# A nanobody on the Trp70 face of a bacterial DNA ligase

The surface in play is a patch built around Trp70. A loop from Asn66 to Asn71 runs through its middle, the helix carrying Gln74, Glu77 and Ala78 lies to one side, and an N-terminal loop with Asp5 and Val7 lies close by. The patch mixes greasy spots, exposed backbone and acidic side chains, including Asp81.

It belongs to the DNA ligase of Tetragenococcus muriaticus, an enzyme that seals breaks in DNA; the sequence may be just one of its domains.

Target: MAEVDSVFKDQTVVLTGKLNHYTRADAKNRIENLGGKVTESVSQSTDIVVAGEDAGSKLTKAQDLNITVWNEDQMVEAFEDSST

The binder is a nanobody, which reaches its target mainly through three loops, CDR1 to CDR3. Numbering simply counts along each chain.

Starting binder: QVQLQESGGGLVQTGGSLRLSCKASGRTRLLNAIAWSRQAPGKQREFVASINVAFGFTYYSGSVKGRFTVSRDNAKETVYLQMNDLKPEDSAVYYCAANVPGLRRRRGGDYDYWGRGTQVTVSS

Backbone model:
């Protein structure tokens, strides 16, 4: 398809904490294939933070900046919802 | 694909308390937040409070901070707004709203899904 139709399209995503269903590399690849961009730092330009276990300071920063925060199960659901 | 249904509105005296409920149903698993907004006659709709679905952190407008508390019962997919120390200026239709990342735009009224609203009237 020329355009990707997903919640990740044109979204800047930060992954943090330990993921149980994906490695960070696999999650990054899947997000990028769905039209998203994965960065390492949380900033005001970050659209989504996906927080696994022991997420630490990046989760706190996302909360302080009022950035969308998902857990890993929500990310996985979004991956599956995009594939129909 | 998300339905939101508010309840708990009514008439209450100044200084009183009221608890609103918002039940979410349908495809709720990708929601970022569930929020409360309100609209008084002749005024623009304004943000009241919100709660993040995954982690439970909360946000409040300055006009209600310290008086209102938003909370969530995960088992029932229900969000509550506990309103204490009510004032006549809190009288409004209160709406439940929710958003999904990527559909959206801005905060403060840019929600993807809205309920029908419930009337809160605070008498002097």
């Amino acid at each position: 398809m020329a355009e990707v139709d997903s919640v990740f399209k044109d979204q800047t995503v930060v992954l943090t904490g330990k993921l149980n269903h994906y490695t960070r590399a696999d999650a990054k690849n899947r997000i990028e294939n769905l039209g998203g961009k994965v960065t390492e730092s949380v900033s005001q330009s970050t659209d989504i933070v996906v927080a696994g276990e022991d997420a630490g300071s990046k989760l706190t920063k996302a909360q302080d900046l009022n950035i969308t925060v998902w857990n890993e199960d929500q990310m996985v659901e979004a991956f599956e919802d995009s594939s129909t | 694909q998300v339905q939101l249904q508010e309840s708990g509105g009514g008439l209450v005296q100044t200084g009183g308390s009221l608890r609103l409920s918002c039940k979410a149903s349908g495809r709720t698993r990708l929601l970022n937040a569930i929020a409360w907004s309100r609209q008084a006659p002749g005024k623009q709709r304004e943000f009241v409070a919100s709660i993040n679905v995954a982690f439970g952190f909360t946000y409040y407008s300055g006009s209600v901070k310290g008086r209102f508390t938003v909370s969530r019962d995960n088992a029932k997919e229900t969000v509550y707004l506990q309103m204490n120390d009510l004032k006549p200026e809190d009288s409004a239709v209160y709406y439940c709203a929710a958003n999904v990342p990527g559909l959206r735009r801005r905060r403060g009224g840019d929600y993807d899904y809205w309920g029908r609203g419930t009337q809160v009237t605070v008498s002097s």

Every structure and outcome here is computed, a forecast based on a model's own scoring of the interface, not a laboratory measurement.

In the starting model, the binder's CDR1 spans the Trp70 loop and the helix, CDR2 covers Ala51, Leu59 and Gln63, and CDR3 adds Pro101 against Ile48, Thr68 and Trp70.

## 1. Arg27→Pro, Leu30→Glu, Asn32→Tyr, Phe55→Ser

Annotation for this four-swap variant: probably a much worse binder than the parent sequence, which stays in place. In the parent, Arg27 forms a salt bridge with target Asp81, Leu30 packs on Trp70 and Glu77, Asn32 hydrogen-bonds around Thr68, and Phe55 covers Ala51 and Leu59. The variant gets no reliable placement. One likely problem is Glu30, which brings negative charge towards target Glu77.

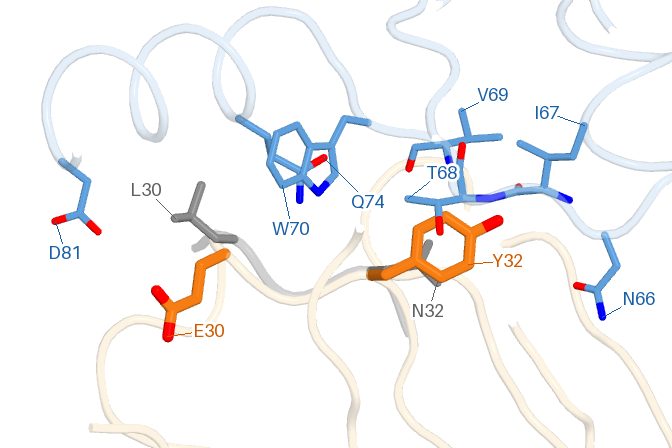
Leu30→Glu and Asn32→Tyr laid onto the earlier pose, old side chains gray, new ones orange, and target residues including Thr68, Trp70 and Asp81 blue. The close-ups each come from a single predicted structure, whose polar contacts are dashed; a bond that most other predictions lack is treated as absent in the text.

## 2. Leu30→Ile, Asn52→Arg, Phe57→Ser, Arg107→Leu

Once these four swaps are in the sequence, predicted affinity is far lower, and the parent sequence carries on. There, Leu30 packs on Trp70 and the helix, Asn52 hydrogen-bonds to the backbone of target Val69, and Phe57 packs on Leu59, Gln63 and Val69. Arg107 only grazes Asn66. The model finds no trustworthy arrangement for the variant; Ser57, small and polar, probably covers the greasy surface poorly.

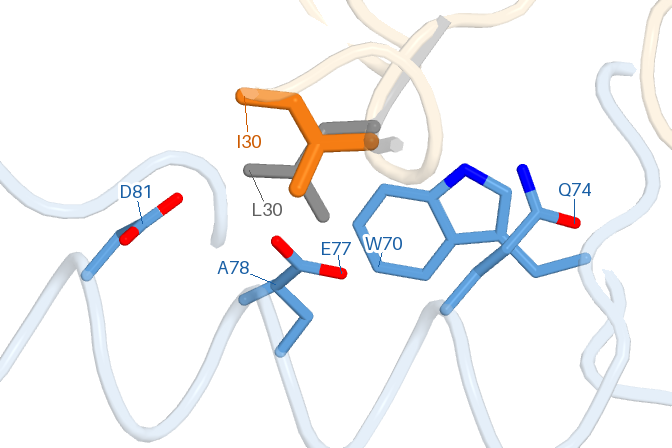
Leu30→Ile, with target residues including Trp70, Gln74 and Glu77.

## 3. Arg27→Leu, Phe57→Met, Pro101→Leu, Arg107→Lys

With these swaps installed, the binder is expected to prove far inferior, so none is kept. The parent's Arg27 pairs with target Asp81, Phe57 covers Leu59, and Pro101 sits against Ile48, Thr68 and Trp70. None of these contacts can be confirmed in the variant, whose pose is uncertain. Leu27 has no charge to offer Asp81, which may be part of the cost, though four swaps arrive together.

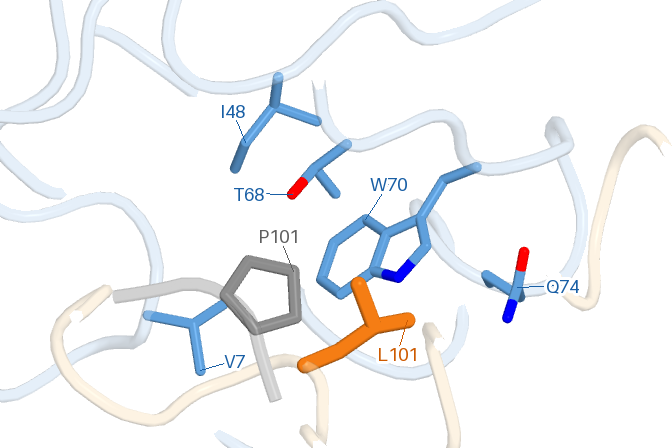
Pro101→Leu laid onto the earlier pose, with target residues including Ile48, Thr68 and Trp70.

## 4. Leu31→His, Asn32→Leu

Looking at this pair, the predicted binding verdict is unfavorable, and the parent sequence stands. Leu31 hydrogen-bonds to target Gln74 through its backbone, while the Asn32 side chain bonds to Thr68 and to the backbone of Val69. The variant's contacts can't be read with confidence. Leu32 cannot form side-chain hydrogen bonds, so it probably leaves those polar partners unsatisfied.

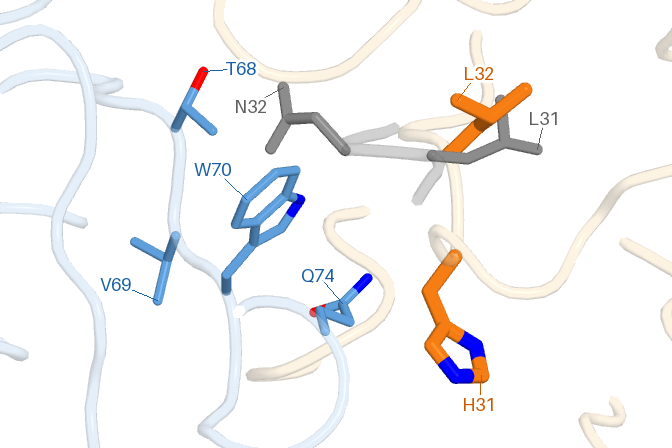
Leu31→His and Asn32→Leu laid onto the earlier pose, with target residues Thr68, Val69, Trp70 and Gln74.

## 5. Asn52→Asp, Arg107→Lys

Annotation for this pair: probably a worse binder, and neither swap is carried forward. Asn52 in the parent uses its side chain to hydrogen-bond with the backbone of target Val69; Arg107 has only slight contact with Asn66. The variant's pose is too uncertain to show what replaces them. Asp52 is similar in size to Asn but negatively charged, a change that may not suit this spot.

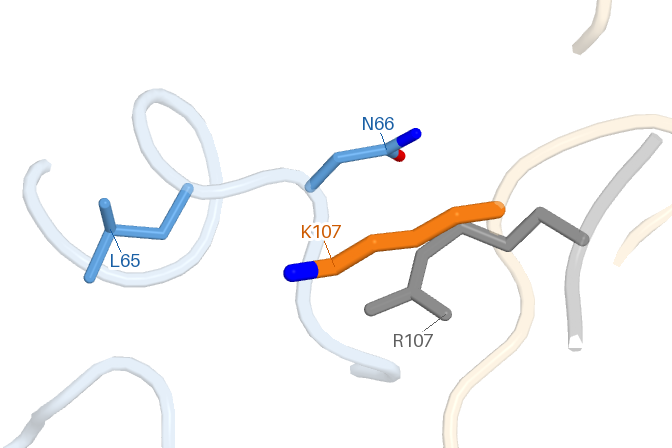
Arg107→Lys, with target residues Leu65 and Asn66.

## 6. Arg29→Lys, Ala54→Val, Phe55→Leu, Val100→Leu

Once these four swaps go in, affinity is predicted to be far lower, leaving the parent sequence unchanged. Arg29 forms a salt bridge with target Glu77, Ala54 nestles on Trp70 and Asn71, and Phe55 spreads from Ala51 to Asn71. Val100 makes only passing contact with Val7. No dependable pose emerges for the variant. Val54 adds bulk where a very small side chain had fitted, a possible source of trouble.

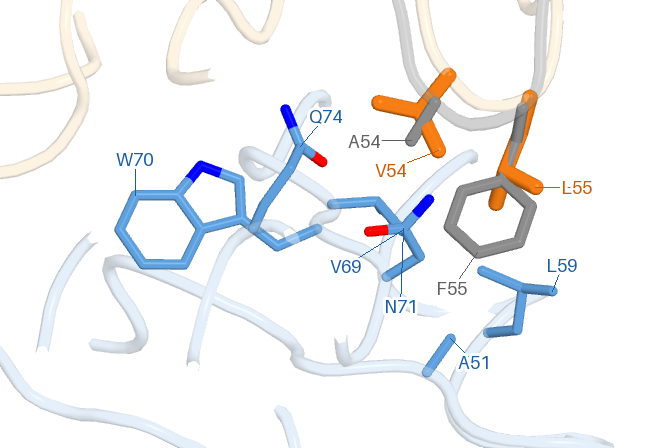
Ala54→Val and Phe55→Leu, with target residues including Ala51, Leu59, Trp70 and Asn71.

## 7. Arg29→Pro, Leu30→Phe, Asn32→Gln, Phe55→Leu

With these four swaps installed, the binder is modelled as much inferior, and the parent sequence remains. All four positions touch the target there: Arg29 at Gln74 and Glu77, Leu30 at Trp70 and the helix, Asn32 at Thr68 and Val69, Phe55 at the greasy patch around Ala51. The variant's placement is unclear. Gln32 keeps Asn's amide but is longer, so it may not hold both side-chain hydrogen bonds.

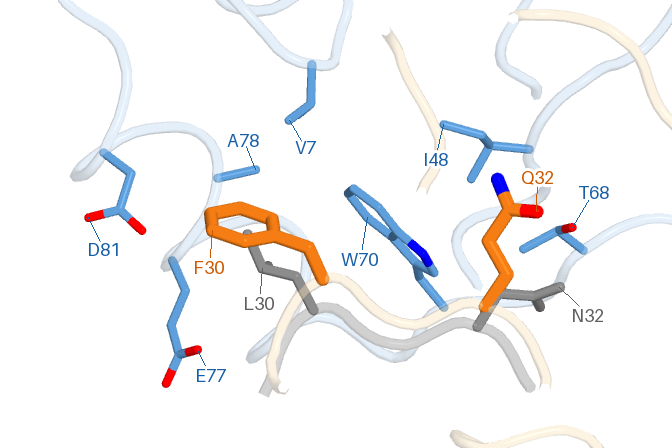
Leu30→Phe and Asn32→Gln, with target residues including Thr68, Trp70 and Glu77.

## 8. Arg107→Lys

Looking at this swap by itself, the predicted verdict is neutral, and the parent sequence keeps its Arg. Arg107 makes only a faint contact with target Asn66, and Lys107 makes no lasting one. Both carry positive charge, and little seems to depend on either. That makes Asn52→Asp the likelier cause of the loss when these two swaps came together in variant 5.

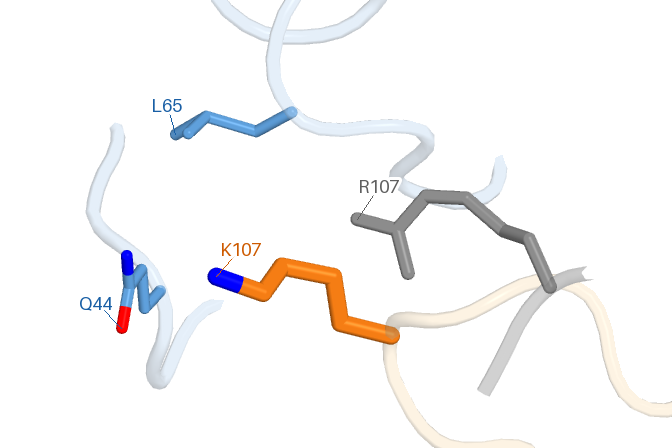
Arg107→Lys, the old binder laid onto the new pose, with target residues Gln44 and Leu65.

## 9. Arg29→Leu, Ala33→Ser

Annotation for this pair: probably a neutral change, so the parent sequence is retained. Leu29 keeps the backbone hydrogen bond to target Gln74 and still packs on Glu77, but the salt bridge to Glu77 is gone. Position 33 has no steady target contact before or after, and Leu30 loses its packing on Gln74. The salt bridge therefore seems to add little to the prediction.

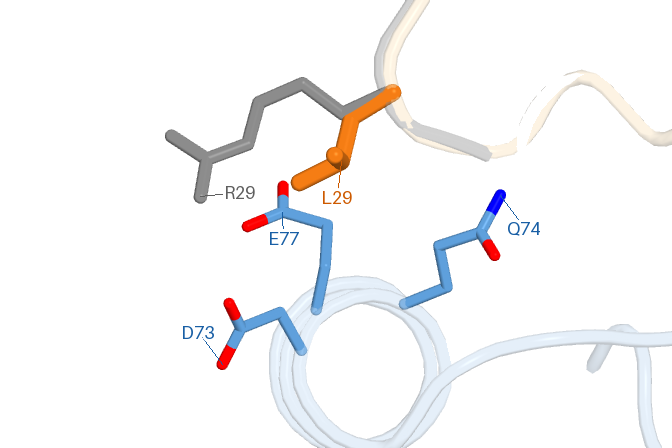
Arg29→Leu, with target residues Asp73, Gln74 and Glu77.

## 10. Asn32→His, Val100→Phe

Once this pair is in the sequence, predicted affinity is lower, and the parent sequence holds. Asn32 again gives up a side chain that bonds to target Thr68 and the Val69 backbone, while Val100 starts with little more than a touch on Val7. The new contacts are not resolved. His32 is polar, but its ring is bulkier than Asn's side chain and may fit less well.

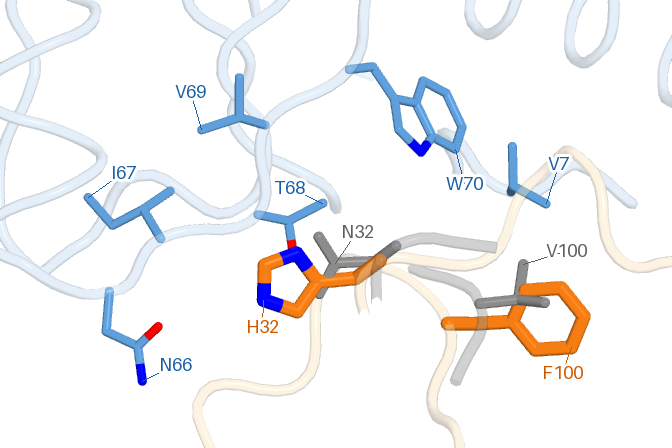
Asn32→His and Val100→Phe, with target residues including Val7, Thr68, Val69 and Trp70.

## 11. Arg29→Asn

With this single swap installed, the binder is predicted to prove equivalent, so Arg29 stays in the parent sequence. Asn29 retains the backbone hydrogen bond to target Gln74 and the packing on Glu77, and replaces the salt bridge with a hydrogen bond to Glu77. As with Leu29, losing the positive charge costs nothing noticeable, perhaps because the other contacts survive.

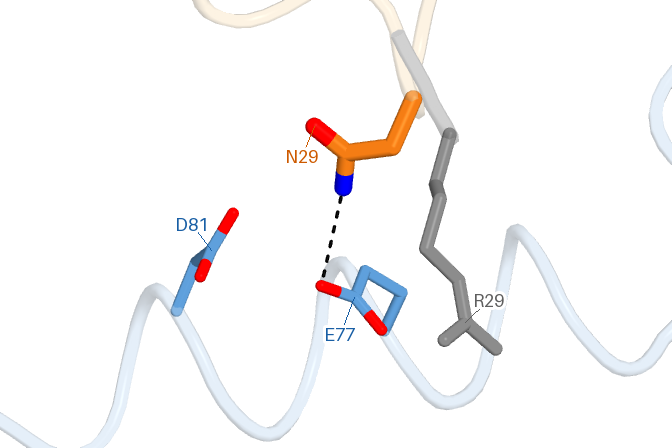
Arg29→Asn, with target residues Glu77 and Asp81.

## 12. Arg29→Phe, Gly102→Ala

Looking at this pair, the predicted binding verdict is strongly favorable, and both swaps enter the parent sequence. Phe29 keeps the backbone hydrogen bond to target Gln74 and packs on Glu77, Ala78 and Asp81. Ala102 lightly touches Gln11, as Gly102 did. The whole pose shifts: Leu30 leaves the helix and packs on Val7. Phe29's broad aromatic ring may explain part of the gain, but the two swaps are not separated.

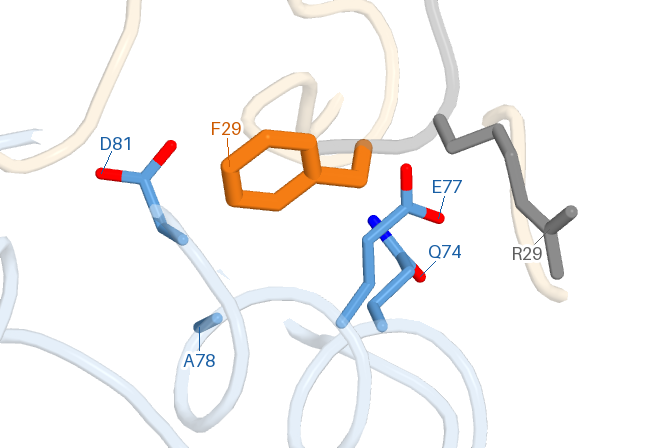
Arg29→Phe, with target residues Gln74, Glu77, Ala78 and Asp81.

## 13. Ala54→Pro, Tyr59→Phe

Annotation for this pair: probably a far worse binder, and the parent sequence is kept. In the shifted pose, Ala54 packs on target Asn71 and Tyr59 only brushes Gln63. The variant has no settled pose, so its contacts don't explain so large a drop. Pro54 is bulkier and more rigid than Ala, which makes it a suspect, but Phe59 also loses a polar hydroxyl.

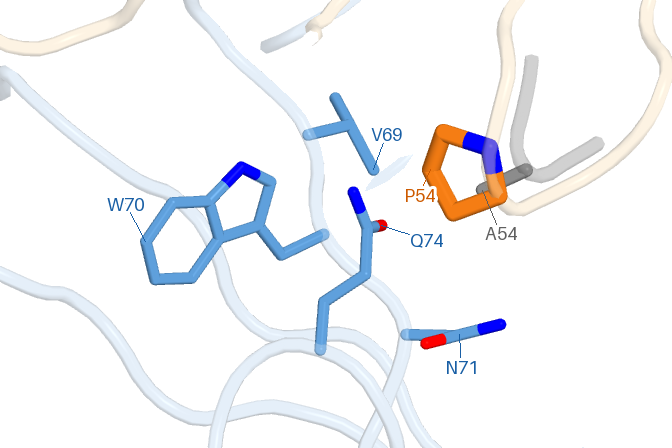
Ala54→Pro, with target residues Val69, Trp70, Asn71 and Gln74.

## 14. Leu31→Ile, Phe55→Met, Phe57→Tyr, Leu103→Arg

Once these four swaps are in the sequence, affinity is predicted to be higher, and all four join the parent sequence. Ile31 preserves the backbone hydrogen bond to target Gln74. Met55 packs on Ala51 and Asn71 but gives up Val69 and Trp70; Tyr57 keeps Gln63 but not Leu59. Arg103 grazes Gln11, and Ala54 regains Trp70. These mixed contacts don't clearly account for the gain, and no swap can claim it.

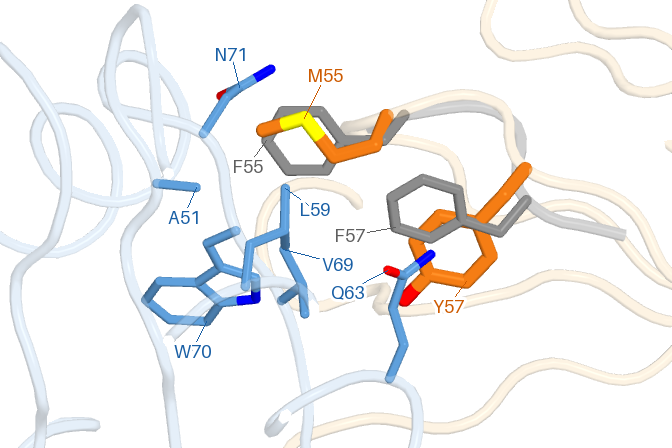
Phe55→Met and Phe57→Tyr, with target residues including Ala51, Leu59, Gln63 and Trp70.

## 15. Arg27→Leu, Phe29→Tyr, Ala54→Pro, Arg107→Pro

With these four swaps installed, the binder is expected to prove far inferior, and the parent sequence is unchanged. It has Arg27 paired with target Asp81, Phe29 packed on Val7, Glu77, Ala78 and Asp81, and Ala54 on Trp70 and Asn71; Arg107 makes no steady contact. The variant's pose is unresolved. Losing the charge opposite Asp81 is one plausible contributor.

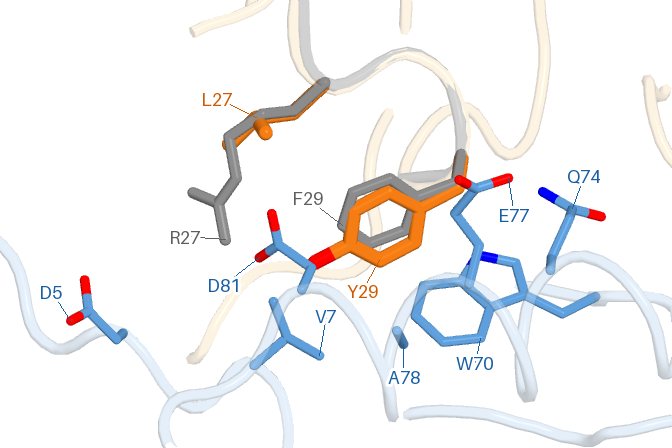
Arg27→Leu and Phe29→Tyr laid onto the earlier pose, with target residues including Val7, Glu77, Ala78 and Asp81.

## 16. Tyr59→Arg

Looking at this single swap, the predicted binding verdict is favorable, and Arg59 enters the parent sequence. Tyr59 had only a marginal contact with target Gln63; the Arg59 side chain hydrogen-bonds to that residue's backbone. A long, polar side chain seems better able to use this spot, and here the gain belongs to one swap.

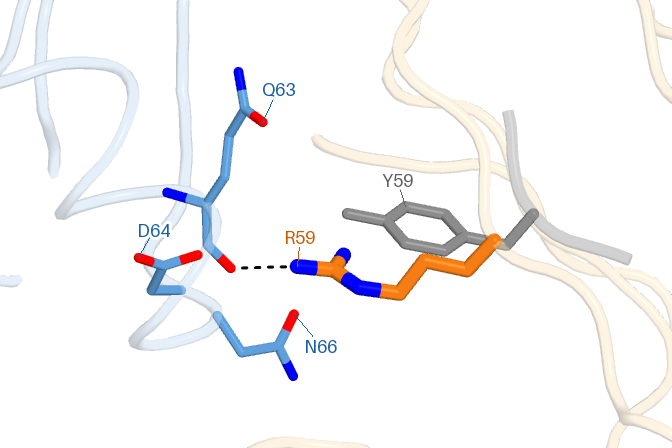
Tyr59→Arg, with target residues Gln63, Asp64 and Asn66.

## The finished sequence

The last variant is the best of the series, with a predicted interface far stronger than the starting one. It carries Phe29, Ile31, Met55, Tyr57, Arg59, Ala102 and Arg103. In its model, Arg103 also forms a salt bridge with target Asp5.

Final binder: QVQLQESGGGLVQTGGSLRLSCKASGRTFLINAIAWSRQAPGKQREFVASINVAMGYTRYSGSVKGRFTVSRDNAKETVYLQMNDLKPEDSAVYYCAANVPARRRRRGGDYDYWGRGTQVTVSS

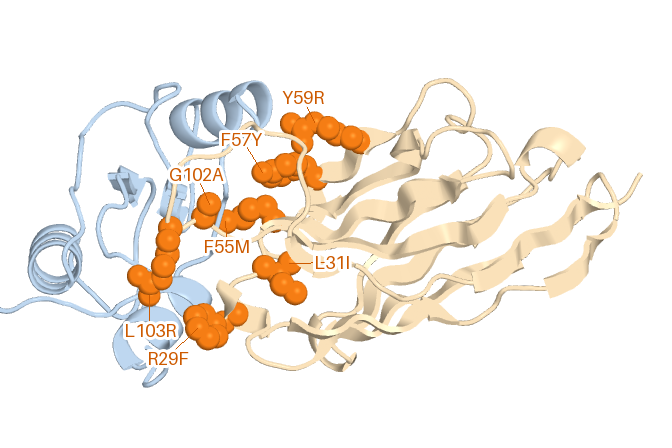
The whole final complex, target pale blue and binder pale orange, with side chains that differ from the start as orange spheres.

## What this target wants from a binder

The predictions favor a CDR1 that does several jobs. Position 27 should stay positively charged to face Asp81; its replacements all fall in losing combinations. Position 29 tolerates Leu or Asn, but Phe appears in the largest gain, alongside Ala102. Leu30 is worth keeping against Trp70, and Asn32 for its side-chain hydrogen bond to the Val69 backbone: Tyr, Leu, Gln and His all come with losses, though never alone.

In CDR2, Asn52 also serves the Val69 backbone, and position 54 favors a small side chain. Met55 and Tyr57 work within a winning group, but their separate value is unknown. Arg59 has the clearest support, having been tested alone.

In CDR3, Pro101 is best left against Trp70, while Arg103 is a promising partner for Asp5. Position 107 accepts Lys in place of Arg.

What to avoid is acidic side chains near Glu77, bulk at position 54, and the loss of Asn32 or Arg27. Those warnings rest mostly on combined swaps, so they are strong suspicions, not settled rules.